# Nanobody design against a PemK/MazF family toxin

## The starting design

The starting design is a nanobody that sits on a bacterial type II toxin-antitoxin system toxin of the PemK/MazF family, mainly through CDR2 and CDR3.

Target sequence: MLQVRRGDIFNVNFGTRAGHEQEGLRPAIVVQSDFHCDLATLWVIPTSTRAHPDVDYHVPVTIQGQRALALIEQLTMIQRPRIKPENYLGHLTTEEMEEISDMMRIFGGLDPHYGLRF

Starting nanobody: QVQLQESGGGLVQAGGSLRLSCAASGSDFSIFNYGWYRQAPGKQRELLASITTDGDTLYADSVKDRFTISRDNAKNTVYLQINSLKPEDTAVYYCNSRLFRLGRPTERYWGQGTQVTVSS

Structure prediction before any mutation:
């Protein structure tokens, strides 16, 4: 079994989806707690290079020198076998993960009452 | 296009160590991710370790703490240090290179392999 950590990046095949979701192979960021990383499922945030409306829940990241956006609103569950060791792309910086964590807290409604400014 | 040549295998006593090398040629070494795999007779090829362009590493649980992957961009070479060897580590060890590009399929290249044999 692979030792997957929060902040690890894998190129993941999301399959065919309808609507606004991008299908196919995209880098995804593991955001599941390290204390629960041995489950059959993982929470991941997919990335995109496509231009999107200027919103605060798309967090800039760099993946092997290539710029992308972490799409916090598209947080999803994947089955652990979708994580392939040959598709490992590295780990985000502490600064990038702090920004992602802050946005997850806000987007998840964990900021009481007023919407925290980051 | 990319050519990979493994070396450093051989016969070693249990508890011993080897350093495997993978020399890469034919393109820019610095833009590739690399991995080490092994295959014992009658078994599937298994990933042991990966290293990215930025030096981030990933290990299989079975070899964590005994194996160390590293890369030297100046020498166009990837290494696998394999310590505390056991007879069950006997296999052909393969180097693999992978070119990641956003929105594109990953290109993969394999070496010919080097035999590691661990005697008890």
């Amino acid at each position: 079994m692979l030792q997957v950590r929060r902040g690890d990046i894998f190129n993941v095949n999301f399959g065919t989806r309808a609507g606004h979701e991008q299908e196919g192979l995209r880098p995804a960021i593991v955001v599941q707690s390290d204390f629960h990383c041995d489950l059959a499922t993982l929470w991941v945030i997919p990335t995109s290079t496509r231009a999107h409306p200027d919103v605060d829940y798309h967090v800039p990241v760099t993946i092997q020198g290539q710029r992308a956006l972490a799409l916090i609103e598209q947080l999803t569950m994947i089955q652990r076998p979708r994580i392939k060791p040959e598709n490992y792309l590295g780990h985000l910086t502490t600064e990038e993960m702090e920004e992602i964590s802050d946005m997850m807290r806000i987007f998840g409604g964990l900021d009481p009452h007023y919407g925290l400014r980051f | 296009q990319v050519q990979l040549q493994e070396s450093g295998g051989g016969l070693v006593q249990a508890g011993g160590s080897l350093r495997l090398s993978c020399a890469a040629s034919g393109s820019d070494f610095s833009i590739f991710n690399y991995g080490w795999y092994r295959q014992a007779p009658g078994k599937q090829r298994e990933l042991l370790a990966s290293i990215t362009t930025d030096g981030d590493t990933l290990y299989a649980d079975s070899v964590k703490d005994r194996f160390t992957i590293s890369r030297d961009n100046a020498k166009n070479t990837v290494y696998l240090q394999i310590n505390s060897l056991k007879p069950e580590d006997t296999a052909v060890y393969y180097c693999n290179s992978r070119l990641f590009r956003l929105g594109r399929p990953t290109e993969r290249y394999w070496g010919q392999g080097t035999q590691v044999t661990v005697s008890s």

Numbering is sequential along each chain, and all substitutions are in the nanobody. All structures and binding outcomes here are computed predictions, not experimental measurements.

CDR2 residues Thr52, Asp56 and Leu58 gather around target Tyr88. In CDR3, Phe100 and Leu102 rest against target Pro27, while Arg98 and Arg108 meet target Glu86. CDR1 Asn33 hydrogen-bonds to target Gln64, and framework Leu47 and Asp61 contact target Pro85 and Gln3, respectively.

## The CDR2 and CDR3 contacts

The Asp56→Ala + Arg108→Thr variant is predicted to bind far less favorably than the starting design. Asp56 lies against target Tyr88 and Gly90 and hydrogen-bonds to the His91 backbone, while Arg108 forms a salt bridge with target Glu86. Both charges go at once, and the variant has no reliable pose.

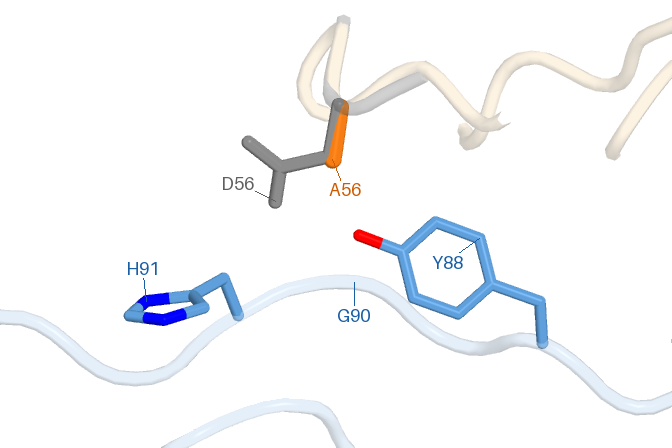
Asp56→Ala overlaid on the earlier pose near target Tyr88, Gly90 and His91, with the old side chain gray, the new one orange and target residues blue. The close-ups each come from a single predicted structure, whose polar contacts are dashed; the text counts only contacts that most of the models share.

Leu102→Ile has a strongly unfavorable predicted effect. Leu102 packs against target Pro27, Thr49 and Gln66, and its backbone hydrogen-bonds to Gln66. Isoleucine branches closer to the backbone, which may disturb the loop in this setting, but the placement is too uncertain to tell.

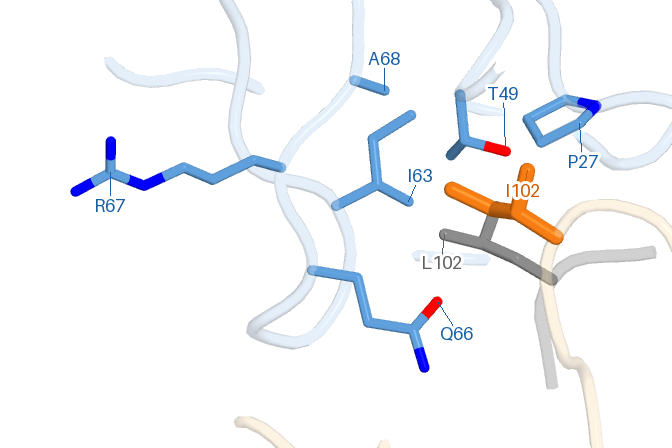
Leu102→Ile beside target Pro27, Thr49 and Gln66.

With Asp56→Arg, computed affinity declines relative to the starting design. A long cation replaces the short hydrogen-bond acceptor facing target His91, a plausible mismatch, though no dependable pose confirms it.

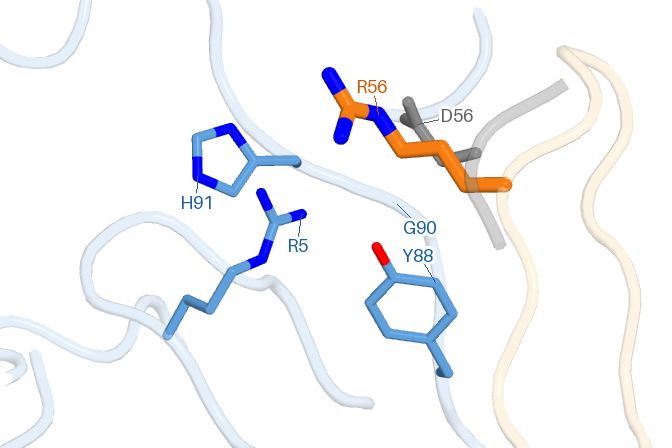
Asp56→Arg near target Arg5, Tyr88, Gly90 and His91.

In the Thr52→Tyr + Phe100→Tyr variant, the modelled interaction is greatly weakened. Thr52 touches target Tyr88 and Leu89, and Phe100 lies against target Asn11, Pro27 and Leu89. Either the new ring at 52 or the hydroxyl at 100 could crowd this patch, and the docking is unresolved.

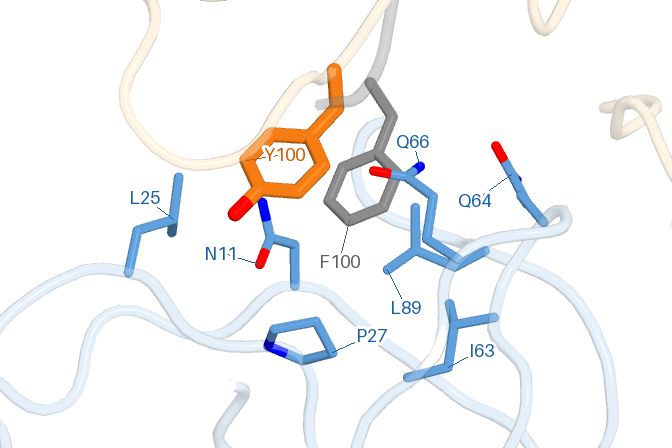
Phe100→Tyr overlaid on the earlier pose near target Asn11, Pro27 and Leu89.

Leu102→Arg + Thr106→Pro sharply lowers predicted affinity and leaves no trustworthy pose. Arginine brings charge to the packing site at target Pro27. Thr106 only grazes target Asn11 and Asn87, but proline could reshape CDR3, so either substitution may be responsible.

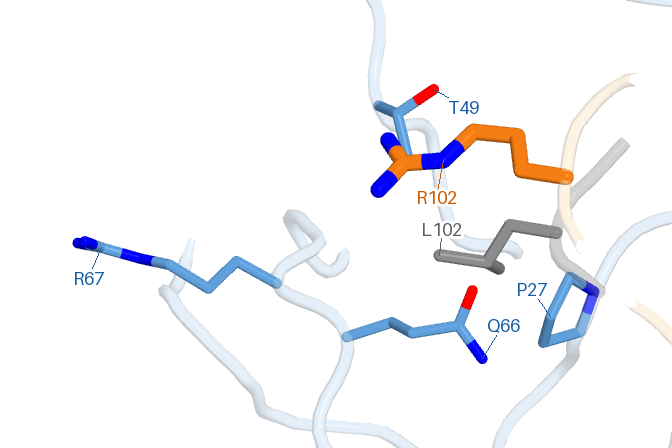
Leu102→Arg overlaid on the earlier pose near target Pro27, Thr49 and Gln66.

The Asp56→Tyr + Phe100→Ile variant is predicted to bind much less favorably than the starting design. It loses both the carboxylate facing target His91 and the flat ring against target Pro27 and Leu89. The model cannot place it with confidence, and the two effects cannot be separated.

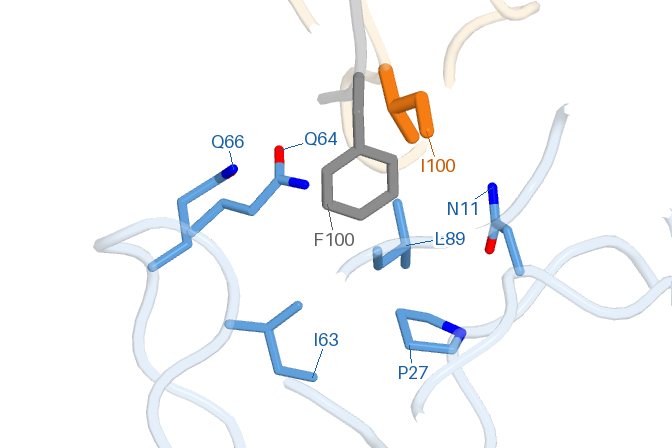
Phe100→Ile overlaid on the earlier pose near target Asn11, Pro27 and Leu89.

For Arg108→Thr alone, the computed effect is unfavorable, with an uncertain pose. Threonine cannot make the salt bridge to target Glu86, which suggests that this pairing helps hold the starting design in place.

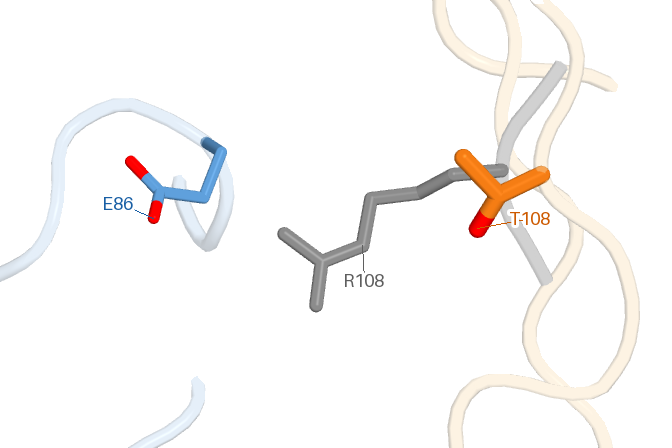
Arg108→Thr overlaid on the earlier pose near target Glu86.

Predicted affinity falls steeply with Thr53→Ala + Phe100→Gln, and no clear pose emerges. Thr53 only brushes target Gln64. The likelier cause is a polar amide replacing the ring against target Pro27 and Leu89, though that substitution is not tested alone.

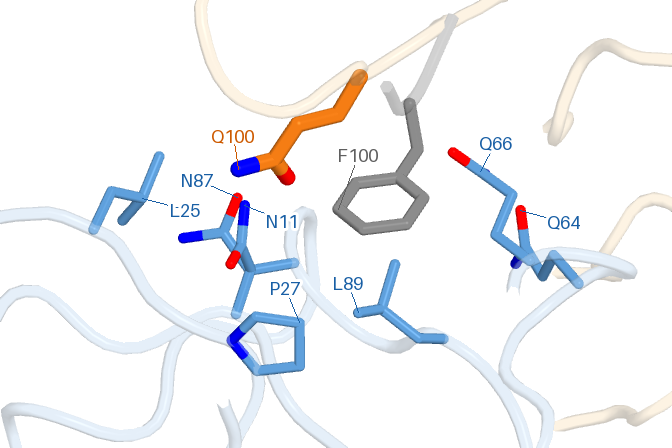
Phe100→Gln overlaid on the earlier pose near target Asn11, Pro27 and Leu89.

In the Asp56→Met variant, the predicted interaction is weakened and the placement is unreliable. Methionine offers nonpolar surface but is a poor hydrogen-bond partner for target His91. Together with the arginine result, this suggests that the site prefers a short acceptor to a long side chain.

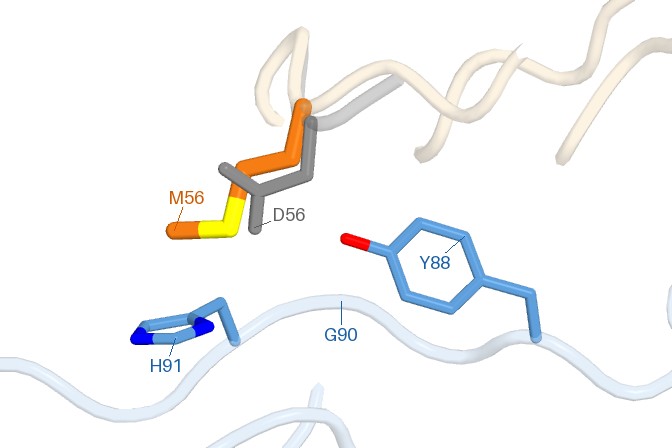
Asp56→Met beside target Tyr88, Gly90 and His91.

## The loop tips

Asp54→Gln + Gly103→Asp raises predicted affinity and becomes the best design so far. Position 54 stays peripheral, skimming target Gln64 and now Gly65. Gly103 has no steady contact, whereas Asp103 hydrogen-bonds to target Thr49 and may anchor the CDR3 tip, although the pair shares the credit. Binder Asp56 gains a hydrogen bond to target His91, while Asp61 loses its bond to target Gln3 and Arg108 its salt bridge to target Glu86.

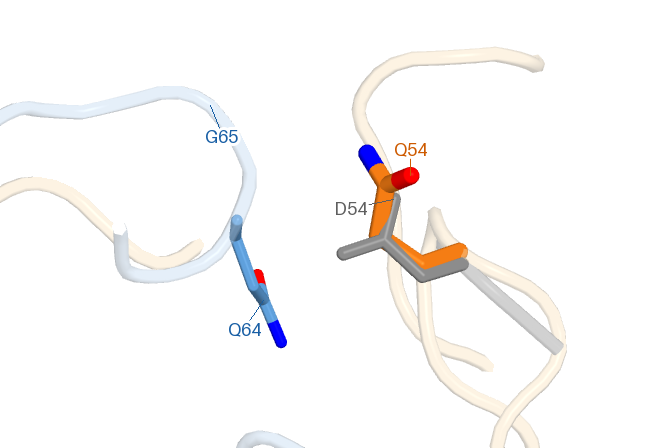
Asp54→Gln beside target Gln64 and Gly65.

On this new background, the Leu102→Ile variant is predicted to bind more favorably than the best design so far, and is carried forward. Ile102 keeps the packing on target Thr49 and Gln66 and the backbone hydrogen bond to Gln66. Its contact with target Pro27 drops out in this model, as does that of binder Asp61 with target Met1, so the contacts do not explain the gain. The same substitution fares badly in the starting design, and neighboring Asp103 may now hold the loop in a shape that suits isoleucine.

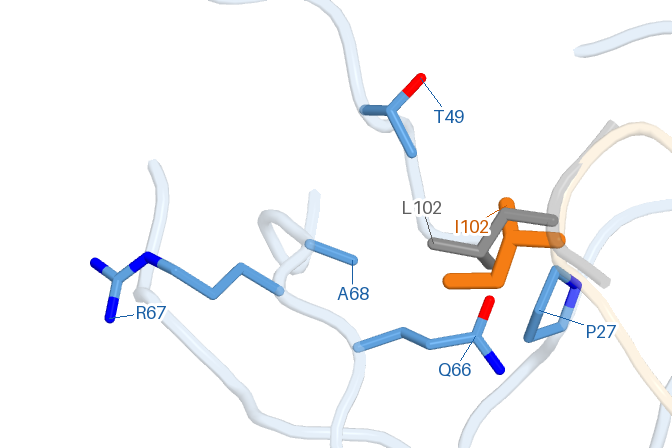
Leu102→Ile next to target Pro27, Thr49 and Gln66.

## The end of CDR2 and the middle of CDR3

Leu58→Arg + Arg101→Ile has a favorable predicted effect, and both substitutions are kept. Leu58 packs against target Leu2, Phe10, Pro85 and Tyr88. Arg58 retains only Tyr88 of these, but reaches a salt bridge with target Asp8 and a hydrogen bond to the Gln3 backbone. Position 101 only grazes target Gln66 before and after, making Arg58 the likelier, though unproven, source of the gain. Binder Asp56 loses its bond to the backbone of target His91.

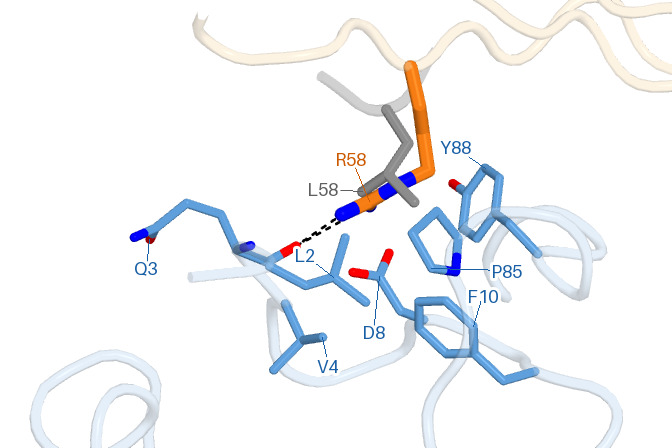
Leu58→Arg among target Leu2, Gln3, Asp8, Phe10 and Tyr88.

With Asp56→Asn + Ile102→Arg, computed affinity drops far below that of the best design so far, and the pose is unresolved. Asparagine keeps the size of the residue facing target His91 but removes its charge. Arginine replaces a compact hydrophobe that here touches target Pro27, Thr49 and Gln66. Both variants carrying Arg102 fare badly, though each has a second substitution.

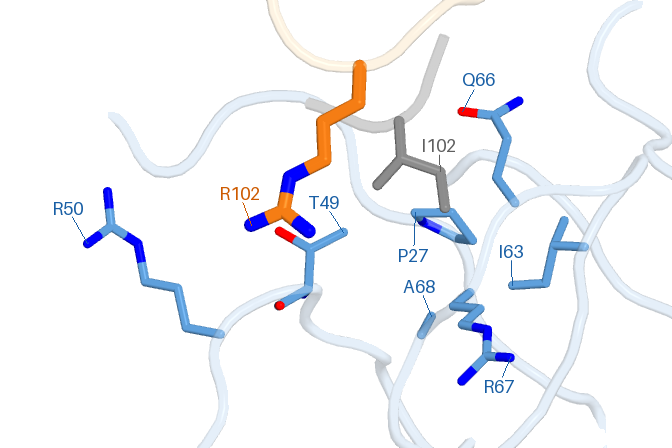
Ile102→Arg overlaid on the earlier pose near target Pro27, Thr49 and Gln66.

In the Phe100→Tyr + Ile101→Ser variant, the modelled interaction is much weaker, with no dependable placement. Phe100 by now adds a backbone hydrogen bond to target Gln66 to its ring packing, while Ile101 hardly meets the target. Tyr100 again accompanies a large loss, hinting that its hydroxyl fits poorly, but serine could also loosen the loop.

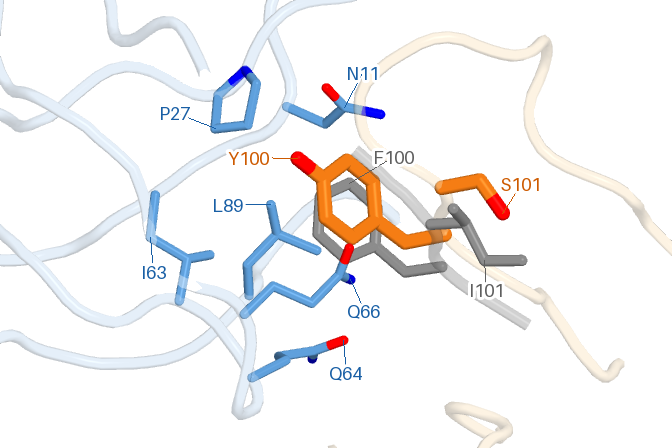
Phe100→Tyr + Ile101→Ser near target Asn11, Pro27, Gln66 and Leu89.

## Around target Glu86 to Leu89

Thr52→Leu + Arg108→Asp raises predicted affinity and becomes the best design so far. Leu52 meets the same target Tyr88 and Leu89 as threonine, probably with a better hydrophobic fit. Arg108 has already lost its salt bridge, which may be why it can now be replaced, and Asp108 makes no steady contact either. Neither substitution is isolated. Elsewhere, binder Asp56 gives up packing on target Gly90 and gains a hydrogen bond to Tyr88, Arg98 gains one to target Asn87, and Ile102 reaches target Ile63.

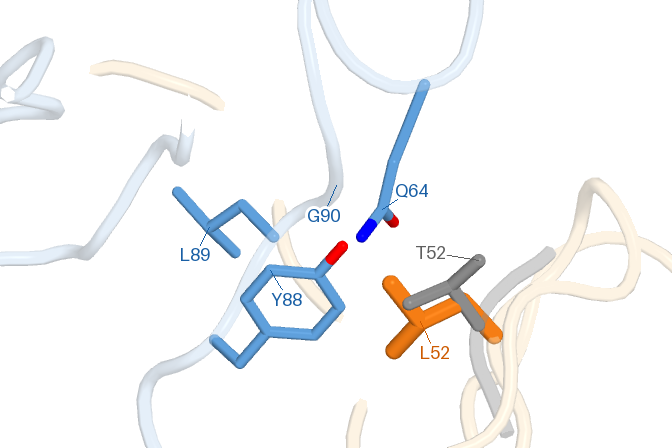
Thr52→Leu beside target Tyr88 and Leu89.

The Arg98→Tyr variant is predicted to bind less favorably than the best design so far and is not kept. Arg98 hydrogen-bonds to target Asn87 and the Glu86 backbone, whereas Tyr98 only skims target Glu86 and Tyr88. The lost bonds probably outweigh a new contact between binder Phe100 and target Gln64.

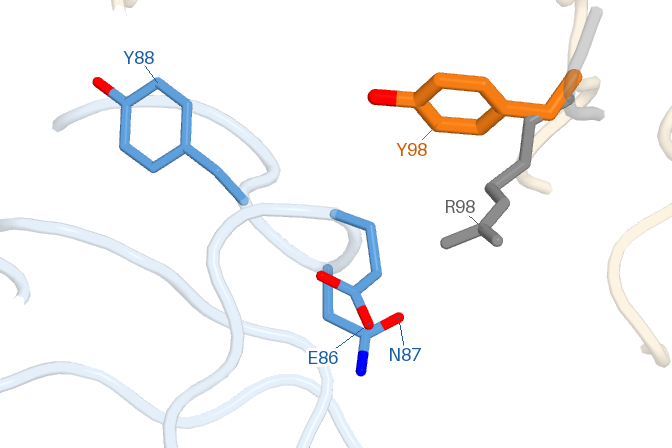
Arg98→Tyr near target Glu86, Asn87 and Tyr88.

## The final design

The overall best design carries Thr52→Leu + Asp54→Gln + Leu58→Arg + Arg101→Ile + Leu102→Ile + Gly103→Asp + Arg108→Asp. It is predicted to bind far better than the starting design, and its modelled interface is moderately confident.

Final nanobody: QVQLQESGGGLVQAGGSLRLSCAASGSDFSIFNYGWYRQAPGKQRELLASILTQGDTRYADSVKDRFTISRDNAKNTVYLQINSLKPEDTAVYYCNSRLFIIDRPTEDYWGQGTQVTVSS

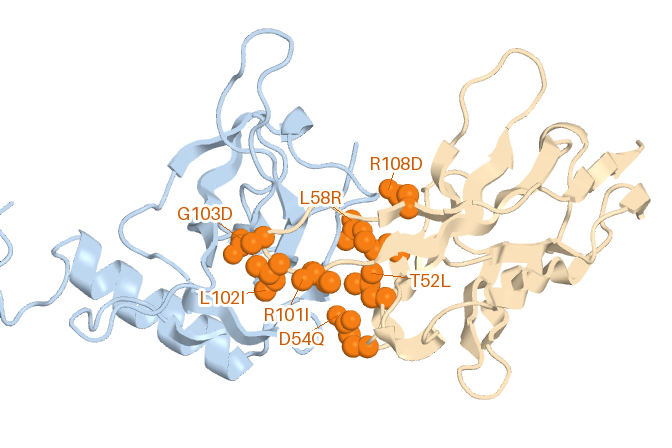
The whole final complex, with the target pale blue, the binder pale orange and side chains that differ from the start as orange spheres.

## What the target wants from a binder

The predictions favor hydrophobic side chains at the center: leucine at binder position 52 against target Tyr88 and Leu89, phenylalanine at 100 against target Pro27, Ile63 and Leu89, and a compact aliphatic residue at 102. The backbones of 100 and 102 both hydrogen-bond to target Gln66, and the choice of leucine or isoleucine at 102 depends on the rest of the design.

Around this center they favor polar partners: binder Arg58 for target Asp8 and Gln3, Asp56 for target Tyr88 or His91, Arg98 for target Glu86 and Asn87, and Asp103 for target Thr49. Binder Asn33 and Leu47 keep their contacts but are never varied.

The models disfavor long side chains at 56, tyrosine at 98, and removing Arg108 while it still pairs with target Glu86. Replacing Phe100 or placing tyrosine at 52 or arginine at 102 also looks costly, though that evidence, like the support for Leu52, Arg58 and Asp103, comes only from paired substitutions.